# Fitting an antibody to a Bifidobacterium helix-turn-helix regulator

A surface that mixes acidic side chains with exposed hydrophobic ones asks two things of a binder. It must cover the nonpolar groups, and it must leave every charged group with either water or a polar partner. An antibody Fv faced this problem on a helix-turn-helix transcriptional regulator from Bifidobacterium.

Target sequence: MTAATTGATTTQEWYSRAEAENYLRLKRGALGQMAYQHKGPKFKKVSYRHVLYRRADLDAWIEEQDTQWQR

Starting antibody: VH: EVQLVESGGGLVKPGGSLRLSCAASGFTFLRLSMHWVRQTPEKRLEWVATISPIGKRTYFPDSVKGRFTISRDNAKNSLYLQMNSLRAEDTAVYYCARNGYVDSSGRARVMDVWGQGTTVTVSS VL: DIVMTQTPLSLSVTPGQPASISCKSSQRVLNSDGNDYLNWYLQKPGQSPQLLIYYASNRFSGVPDRFSGSGSGTDFTLKISRVEAEDVGVYYCMQDLQFPRTFGGGTKVEIK

Computed backbone of the complex, before any changes:
């Protein structure tokens, strides 16, 4: 299934690795390198050399990077 | 060049509403928490709101909680402040500011870039 | 809430002379990572605030070395070793340890 063509992508649930890199504003290959190092957002391997990222998992990864204030 | 540009300020009567916008450029907006800070006519600085990078967490001081809402549109690199039930004491210059990076280890709790501000006047 | 108290409220300095500004917090602003979450900002006339010092003593990028911060716990000081005309404005300290994030009342620095 191809990603939606609308551009805003807030409704897009599944991202290819390239689409996820664009969404996260990462350099080409960054997510693959992270995956090799057992780091980065969770992904689903759907076939040999084909992975998908769920939008929610990309967002959770960004939120984990954020600084938490004490109460 | 990193820039933040506020807009949407104006004159409004007590009880009214106003929506402020902040346009961001020159950095990866979706990775950083964003803040609103206001400066009163007496030149006091008051933190007003914080929103996490995806918007899952928002924070407000008691003085505005329940009246103000903070949001962001990461596709448009834009931050918003919806202000309802405005009071005379909400009169201020409103700045947006980004959470910044201060060392090689990553993000830190600093407001390293501020916009120019937009003026909100609440008066009868 | 952590109250930030700045002294003096204003000071008038002869160019080339030192200046010192005090900021006292009502509670410790020391985080578990060992840093005091105390920052200093300068607002020059007609401008928005700009970051000078972060975590009590670190100069932000591009800030001249005549600015220095010191202190720990609840007592913090900003020093300007030789005040220049471009240093005029209002200086604010700020704690960023916990919500609500709070600022000091400001110290106005003027040239005599």
């Amino acid at each position: 299934m191809t990603a939606a063509t609308t551009g805003a992508t807030t409704t897009q649930e599944w991202y290819s690795r390239a689409e996820a890199e664009n969404y996260l504003r990462l350099k080409r290959g960054a997510l693959g390198q992270m995956a090799y190092q057992h780091k980065g957002p969770k992904f689903k391997k759907v076939s040999y050399r084909h992975v998908l990222y769920r939008r929610a998992d990309l967002d959770a990864w960004i939120e984990e990077q954020d600084t938490q204030w004490q109460r | 060049e990193v820039q933040l540009v506020e807009s949407g300020g104006g004159l409004v009567k007590p009880g009214g509403s106003l929506r402020l916008s902040c346009a961001a450029s020159g950095f990866t907006f979706l990775r950083l928490s964003m803040h609103w800070v206001r400066q009163t006519p007496e030149k006091r600085l008051e933190w007003v709101a914080t929103i996490s990078p995806i918007g899952k967490r928002t924070y407000f001081p008691d003085s505005v909680k329940g009246r103000f809402t903070i949001s962001r549109d990461n596709a448009k690199n834009s931050l918003y402040l919806q202000m309802n039930s405005l009071r005379a004491e909400d009169t201020a210059v409103y700045y947006c500011a980004r959470n910044g990076y201060v060392d090689s280890s990553g993000r830190a709790r600093v407001m390293d870039v501020w916009g120019q501000g937009t003026t909100v006047t609440v008066s009868s | 809430d952590i109250v930030m108290t700045q002294t003096p409220l204003s000071l008038s300095v002869t160019p080339g002379q030192p200046a010192s500004i005090s900021c006292k917090s009502s509670q410790r602003v020391l985080n578990s990572d060992g840093n005091d979450y105390l920052n200093w900002y300068l607002q020059k006339p007609g401008q928005s605030p700009q970051l000078l010092i972060y975590y009590a003593s670190n100069r932000f990028s591009g800030v001249p070395d005549r600015f220095s911060g010191s202190g720990s716990g609840t007592d913090f000081t900003l020093k300007i070793s030789r005040v220049e005309a471009e240093d005029v404005g209002v200086y604010y300290c700020m704690q960023d340890l916990q919500f609500p994030r709070t600022f000091g009342g400001g110290t106005k620095v003027e040239i005599k």

The structures and binding effects described here were all computed, and experiments would be needed to confirm them. Antibody residues carry H: or L: for the heavy or light chain, numbered sequentially along each rather than by an antibody convention. Residues without a prefix belong to the target.

In the starting model, CDR-H1 lay against Y23 through L26, CDR-H2 met the helix bearing D59, I62 and E63, and both chains surrounded W69. Each step made replacements in the template, the best design up to that point.

## Step 1: L:Q98→E/L:R101→Y

By the model's reckoning, the L:Q98→E/L:R101→Y variant bound about as well as the template. In CDR-L3, glutamate lost the glutamine's contact with R71 despite their opposite charges, while tyrosine traded packing on W69 for a hydrogen bond to Q68. The antibody shifted, with gains and losses that apparently balanced, and the starting design stayed the template.

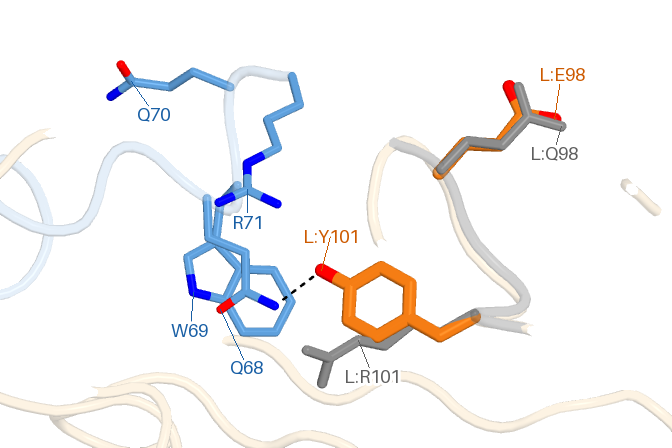
L:Q98→E/L:R101→Y beside Q68, W69, Q70 and R71, with old side chains gray, new ones orange and target residues blue. Here and below, any dashes link polar atoms that lie close in one sampled model; the description keeps to bonds found in a majority of the models.

## Step 2: H:L30→G/H:S52→Y

Following H:L30→G/H:S52→Y, the antibody was predicted to bind far less tightly, and the pair was dropped. H:L30 had covered Y23 and I62, and H:S52 had hydrogen-bonded to E63. The variant could not be placed reliably. Glycine may have removed useful hydrophobic surface, or tyrosine may have crowded a space suited to serine.

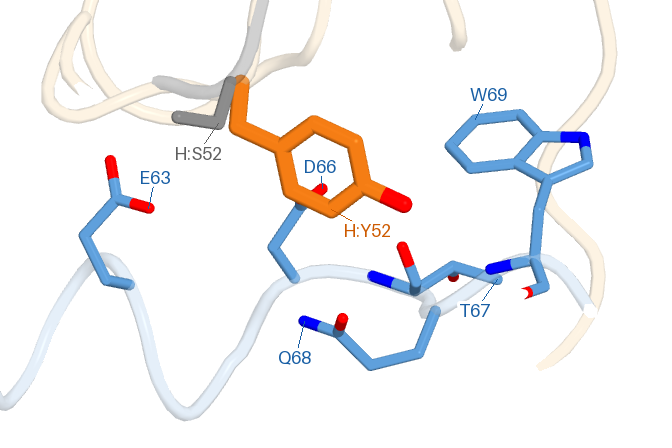
H:S52→Y laid onto the template's pose, near E63, D66, T67, Q68 and W69.

## Step 3: H:I54→R/L:N31→L

The modelled interface after H:I54→R/L:N31→L was plausibly less stable, so the template stood. H:I54 had rested against D59, I62 and E63, while L:N31 had hydrogen-bonded to Q70. No dependable structure emerged. Arginine might suit the acids but would cover I62 poorly, and leucine's side chain cannot hydrogen-bond.

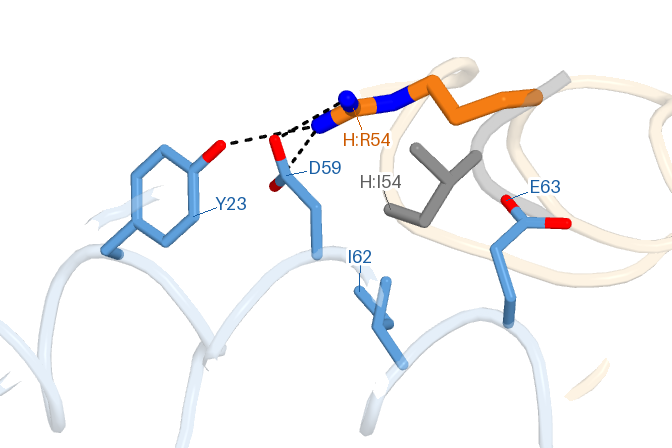
H:I54→R beside Y23, D59, I62 and E63.

## Step 4: H:S33→H/L:R101→W

H:S33→H/L:R101→W lowered predicted affinity and was discarded. The CDR-H1 serine had hydrogen-bonded to D66, and the arginine had lain against W69. Both replacements introduced rigid rings near the middle of the interface, so crowding was possible, although the new arrangement was too uncertain to show it.

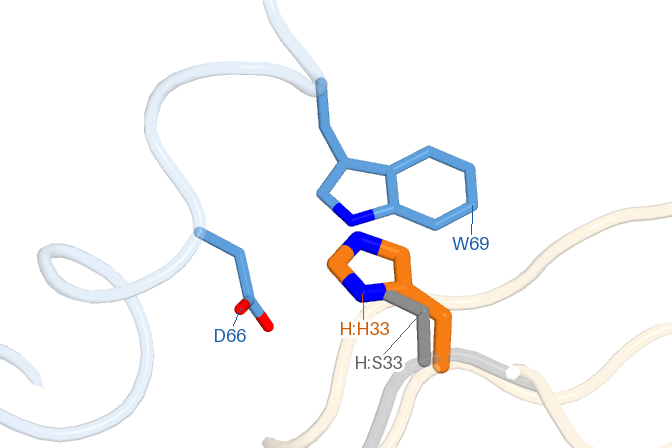
H:S33→H with D66 and W69.

## Step 5: H:S52→E/L:F99→N

The model rated the H:S52→E/L:F99→N variant a weaker binder, and it was set aside. Its geometry was unresolved, but either replacement could have hurt. Glutamate put a negative charge where serine had bonded to the acidic E63, and asparagine removed an aromatic neighbor of W69.

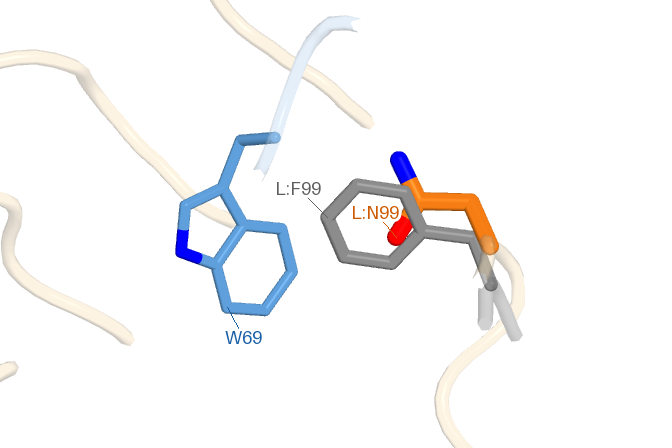
L:F99→N next to W69.

## Step 6: H:R109→K/L:F99→Y

Following H:R109→K/L:F99→Y, binding was expected to be about as tight as before, and the template was retained. In CDR-H3, arginine had packed against T67 and W69; lysine instead formed a salt bridge with D66, and the position still hydrogen-bonded to Q68. Tyrosine preserved the aromatic contact with W69 and added a backbone bond to R71. Losses elsewhere, including the bond from L:N31 to Q70, may have offset these gains.

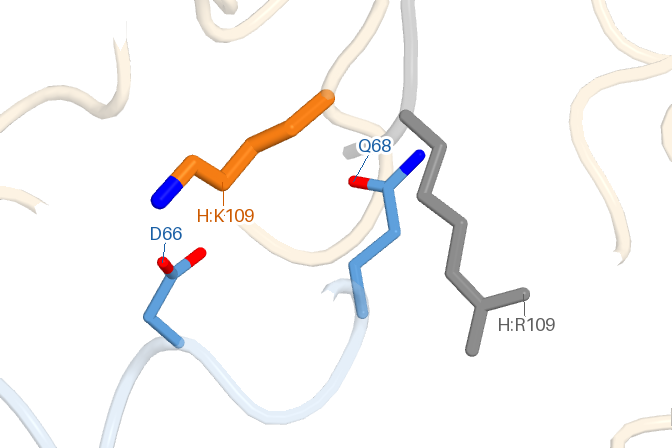
H:R109→K near D66 and Q68, with the template laid onto the new pose.

## Step 7: H:G55→P/L:N31→D

After H:G55→P/L:N31→D, the computed interface was plausibly far less stable, and neither replacement was kept. The backbone of H:G55 had hydrogen-bonded to E63, and L:N31 had bonded to Q70. Proline lacks an amide hydrogen and cannot adopt many of glycine's conformations, so it may have distorted CDR-H2. No trustworthy pose was available to check this or the aspartate's role.

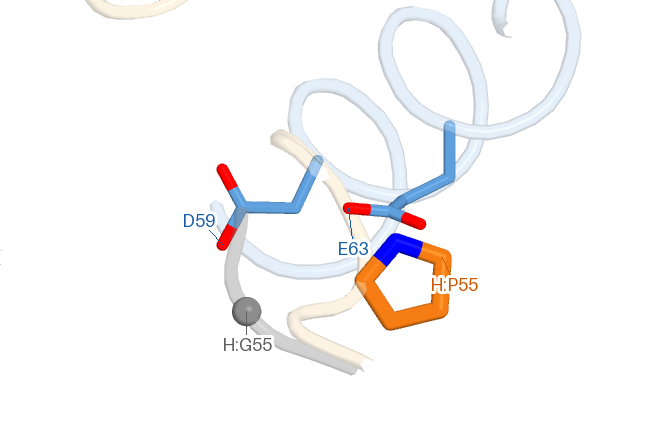
H:G55→P superimposed on the template's pose, with D59 and E63.

## Step 8: L:L97→H/L:R101→S

L:L97→H/L:R101→S left predicted affinity essentially unchanged and was not adopted. Histidine lost the leucine's packing and backbone bond with Q70, and the short serine only grazed W69. Meanwhile H:Y59 came against W69, and L:D96 bonded to Q68. The original CDR-L3 contacts thus appeared replaceable.

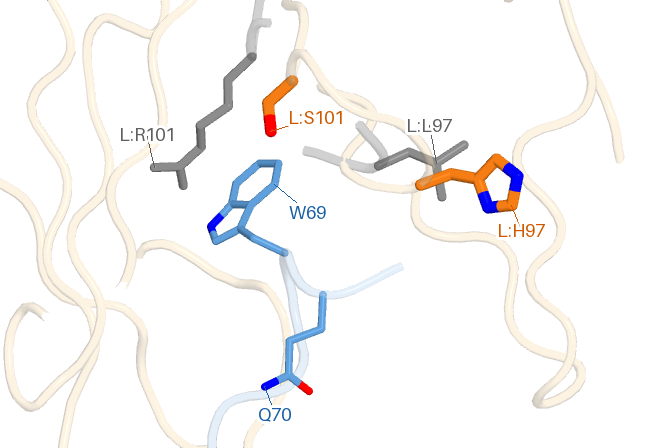
L:L97→H/L:R101→S alongside W69 and Q70.

## Step 9: H:K56→S/H:R107→Q

By the model's estimate, the H:K56→S/H:R107→Q variant roughly matched the template, which stayed. Serine hydrogen-bonded to E63 where lysine had packed against it. H:R107 had only brushed T67, so glutamine's lack of a lasting contact probably cost little, even though the pose moved.

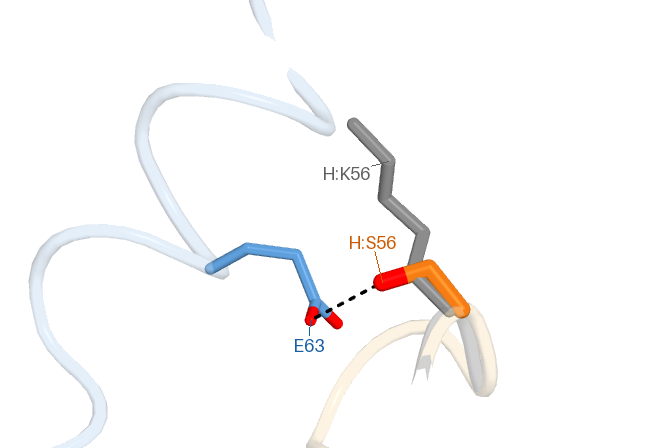
H:K56→S beside E63.

## Step 10: H:I54→M/H:R57→K

Following H:I54→M/H:R57→K, the antibody was predicted to bind more tightly and became the template. Methionine kept the isoleucine's packing against D59, I62 and E63 and its backbone bond to E63. Lysine gave up the arginine's salt bridges with E63 and D66 to lie against W69. As the antibody shifted, H:K56 gained a salt bridge with D59, while some packing on L26, T67 and W69 was lost elsewhere. The flexible, unbranched methionine may have let the loop settle better, but neither replacement could be credited alone.

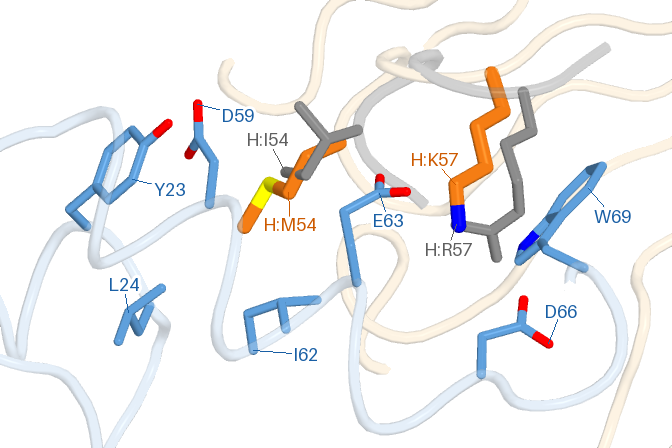
H:I54→M/H:R57→K among Y23, L24, D59, I62, E63, D66 and W69.

## Step 11: L:Y37→D/L:L97→Y

The modelled interface after L:Y37→D/L:L97→Y was plausibly as stable as before, so the step 10 template remained. In CDR-L1, aspartate replaced the tyrosine's packing on R71 with a salt bridge. L:L97 had no steady contact by now, and its replacement merely skimmed R71. An exposed ion pair often barely repays the water it displaces, which may explain the tie.

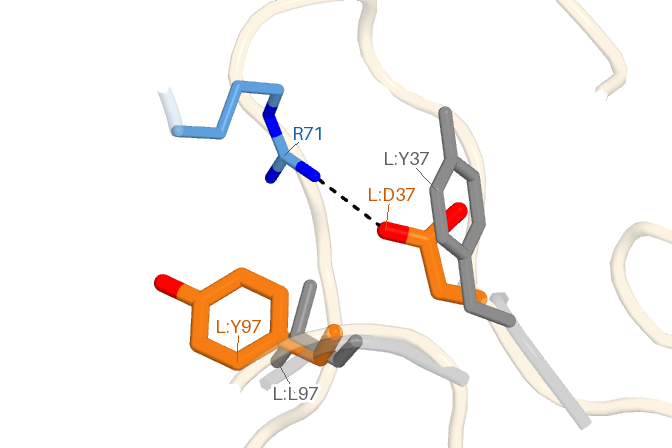
L:Y37→D/L:L97→Y around R71.

## Step 12: H:R31→Y/H:I51→Y

H:R31→Y/H:I51→Y sharply lowered predicted affinity and was rejected. H:R31 had hydrogen-bonded to the backbone of L24, whereas tyrosine leaned on Y23. H:Y51 lost the isoleucine's faint contact with W69. The pose changed, and H:L30 came away from L24 and R25. Either CDR-H1 had lost an anchor, perhaps, or the larger ring at H:51 had disturbed the base of CDR-H2.

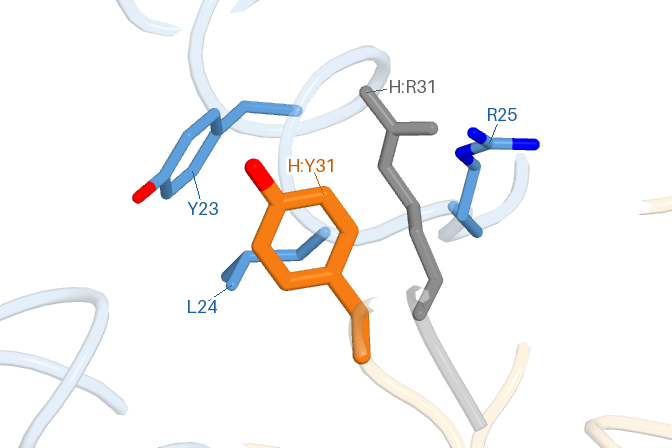
H:R31→Y near Y23, L24 and R25, with the template laid onto the new pose.

## Step 13: H:P53→S/L:Y37→L

The model judged the H:P53→S/L:Y37→L variant a weaker binder, and the template stood. Proline had packed against I62 and D66, while serine hydrogen-bonded to D66 instead. Leucine lost the tyrosine's contact with R71. The new hydrogen bonds apparently could not make up for the lost packing, or possibly for proline's stiffening of the loop.

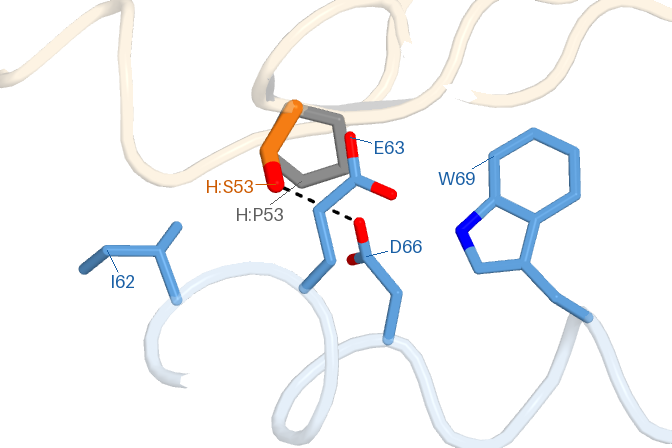
H:P53→S with I62, E63, D66 and W69.

## Step 14: H:K57→L/L:R101→N

Following H:K57→L/L:R101→N, binding was expected to be less tight, and the pair was dropped. Lysine had rested on W69, but in the shifted complex leucine only grazed E63. Asparagine lost the arginine's marginal contact with Q68. Leucine may have lacked the reach to cover W69, despite being more hydrophobic than lysine.

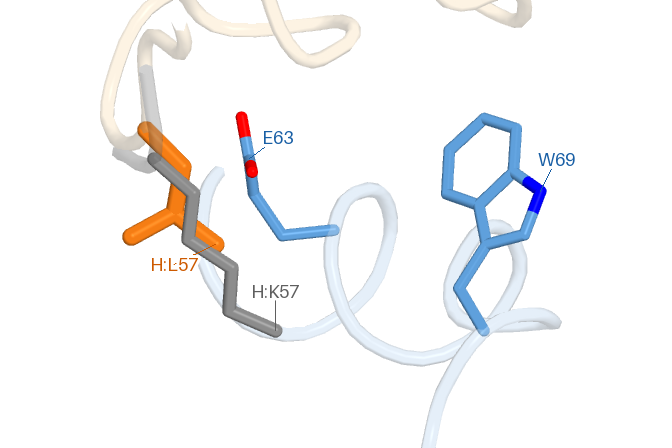
H:K57→L beside E63 and W69.

## Step 15: H:T50→L/H:K57→R

After H:T50→L/H:K57→R, the computed interface was plausibly more stable, and this variant became the template. Threonine had touched W69; leucine packed against both W69 and Q68. The restored arginine stayed on W69 and hydrogen-bonded to its backbone, without recovering its original salt bridges. Elsewhere H:R109 reached Q65, and H:P53 left D66. Better enclosure of the tryptophan was a likely reason for the gain.

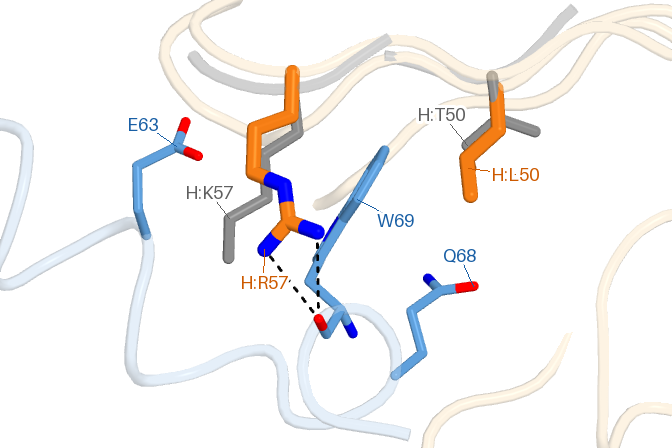
H:T50→L/H:K57→R near E63, Q68 and W69.

## Step 16: H:L30→I/H:P53→K

H:L30→I/H:P53→K greatly reduced predicted affinity and was discarded. In the template, H:L30 lay against L24 and R25, and H:P53 against I62. The variant had no reliable placement. Exchanging a compact ring for a long, charged chain beside I62 seemed the harsher change, although isoleucine's different branching could also have mattered.

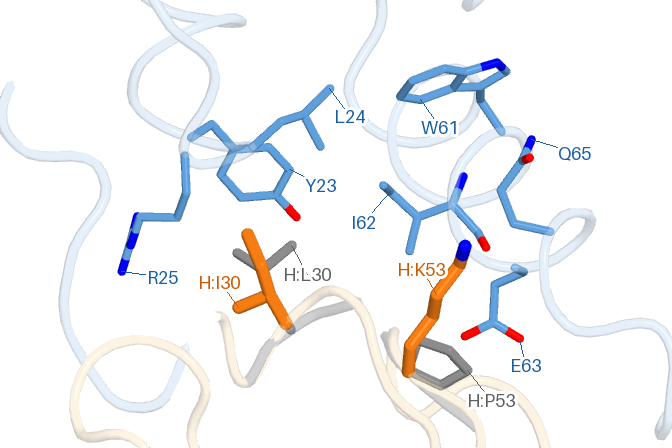
H:L30→I/H:P53→K laid onto the template's pose, with Y23, L24, R25, W61, I62, E63 and Q65.

## Step 17: H:R57→K/H:Y59→L

By the model's reckoning, the H:R57→K/H:Y59→L variant was a stronger binder, and it became the template. Both CDR-H2 positions packed against W69 before and after, and lysine gave up the arginine's hydrogen bond to its backbone. Leucine may have fitted the tryptophan more comfortably than tyrosine, but the contacts did not explain the improvement.

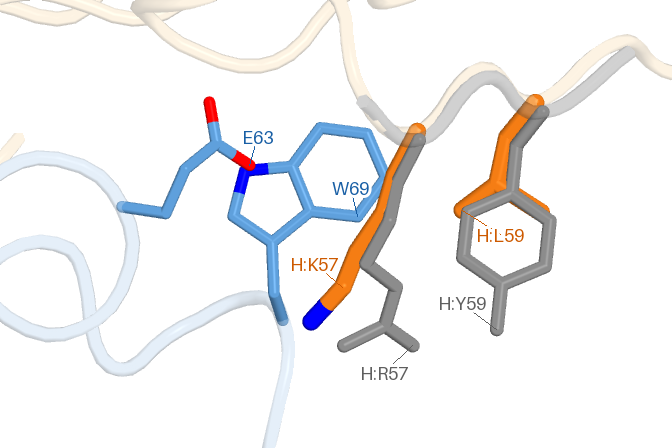
H:R57→K/H:Y59→L beside E63 and W69.

## Step 18: H:I51→V/H:M54→D

Following H:I51→V/H:M54→D, the antibody was predicted to bind far less tightly, and the template was kept. H:I51 had scarcely met W69, whereas H:M54 had spanned Y23, D59, I62 and E63. Although no credible pose resulted, aspartate was the likelier cause, since it removed nonpolar cover and brought negative charge toward an acidic helix.

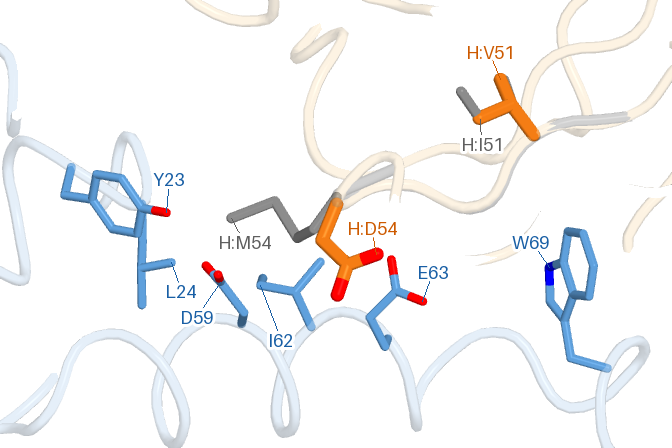
H:I51→V/H:M54→D superimposed on the template's pose, with Y23, L24, D59, I62, E63 and W69.

## The resulting antibody

The best design came from step 17 and differed from the start by H:T50→L/H:I54→M/H:R57→K/H:Y59→L, all in CDR-H2. It was predicted to bind far better than the starting antibody, with moderate confidence in the modelled interface.

Final sequence: VH: EVQLVESGGGLVKPGGSLRLSCAASGFTFLRLSMHWVRQTPEKRLEWVALISPMGKKTLFPDSVKGRFTISRDNAKNSLYLQMNSLRAEDTAVYYCARNGYVDSSGRARVMDVWGQGTTVTVSS VL: DIVMTQTPLSLSVTPGQPASISCKSSQRVLNSDGNDYLNWYLQKPGQSPQLLIYYASNRFSGVPDRFSGSGSGTDFTLKISRVEAEDVGVYYCMQDLQFPRTFGGGTKVEIK

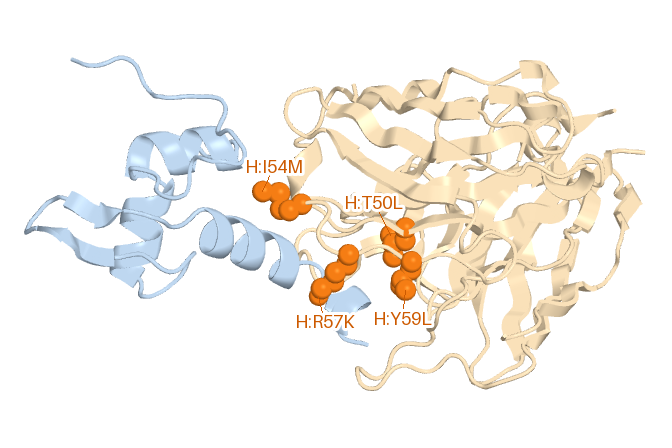
The whole final complex, with the target pale blue, the antibody pale orange and side chains that differ from the start as orange spheres.

## What this target wants from a binder

The predictions favored an interface carried by CDR-H2, with nonpolar cover for W69 and I62. Around W69, that meant leucines at H:50 and H:59, which together were all that separated the final design from that of step 10, and a long lysine or arginine at H:57. Over I62, it meant proline at H:53 and a hydrophobic residue such as methionine at H:54. Small serines at H:33 and H:52 supplied hydrogen bonds to D66 and E63, while H:L30 and H:R31 held L24 and R25.

The predictions disfavored variants with charge at H:53 or H:54, larger residues in place of those serines, proline instead of H:G55, or changes to H:L30 and H:R31. Because replacements came in pairs, these remained inferences about individual positions. Several light-chain changes were tolerated, but none accompanied a gain. Overall, the predictions favored preserving the heavy-chain loops and refining their packing over simply adding polar contacts.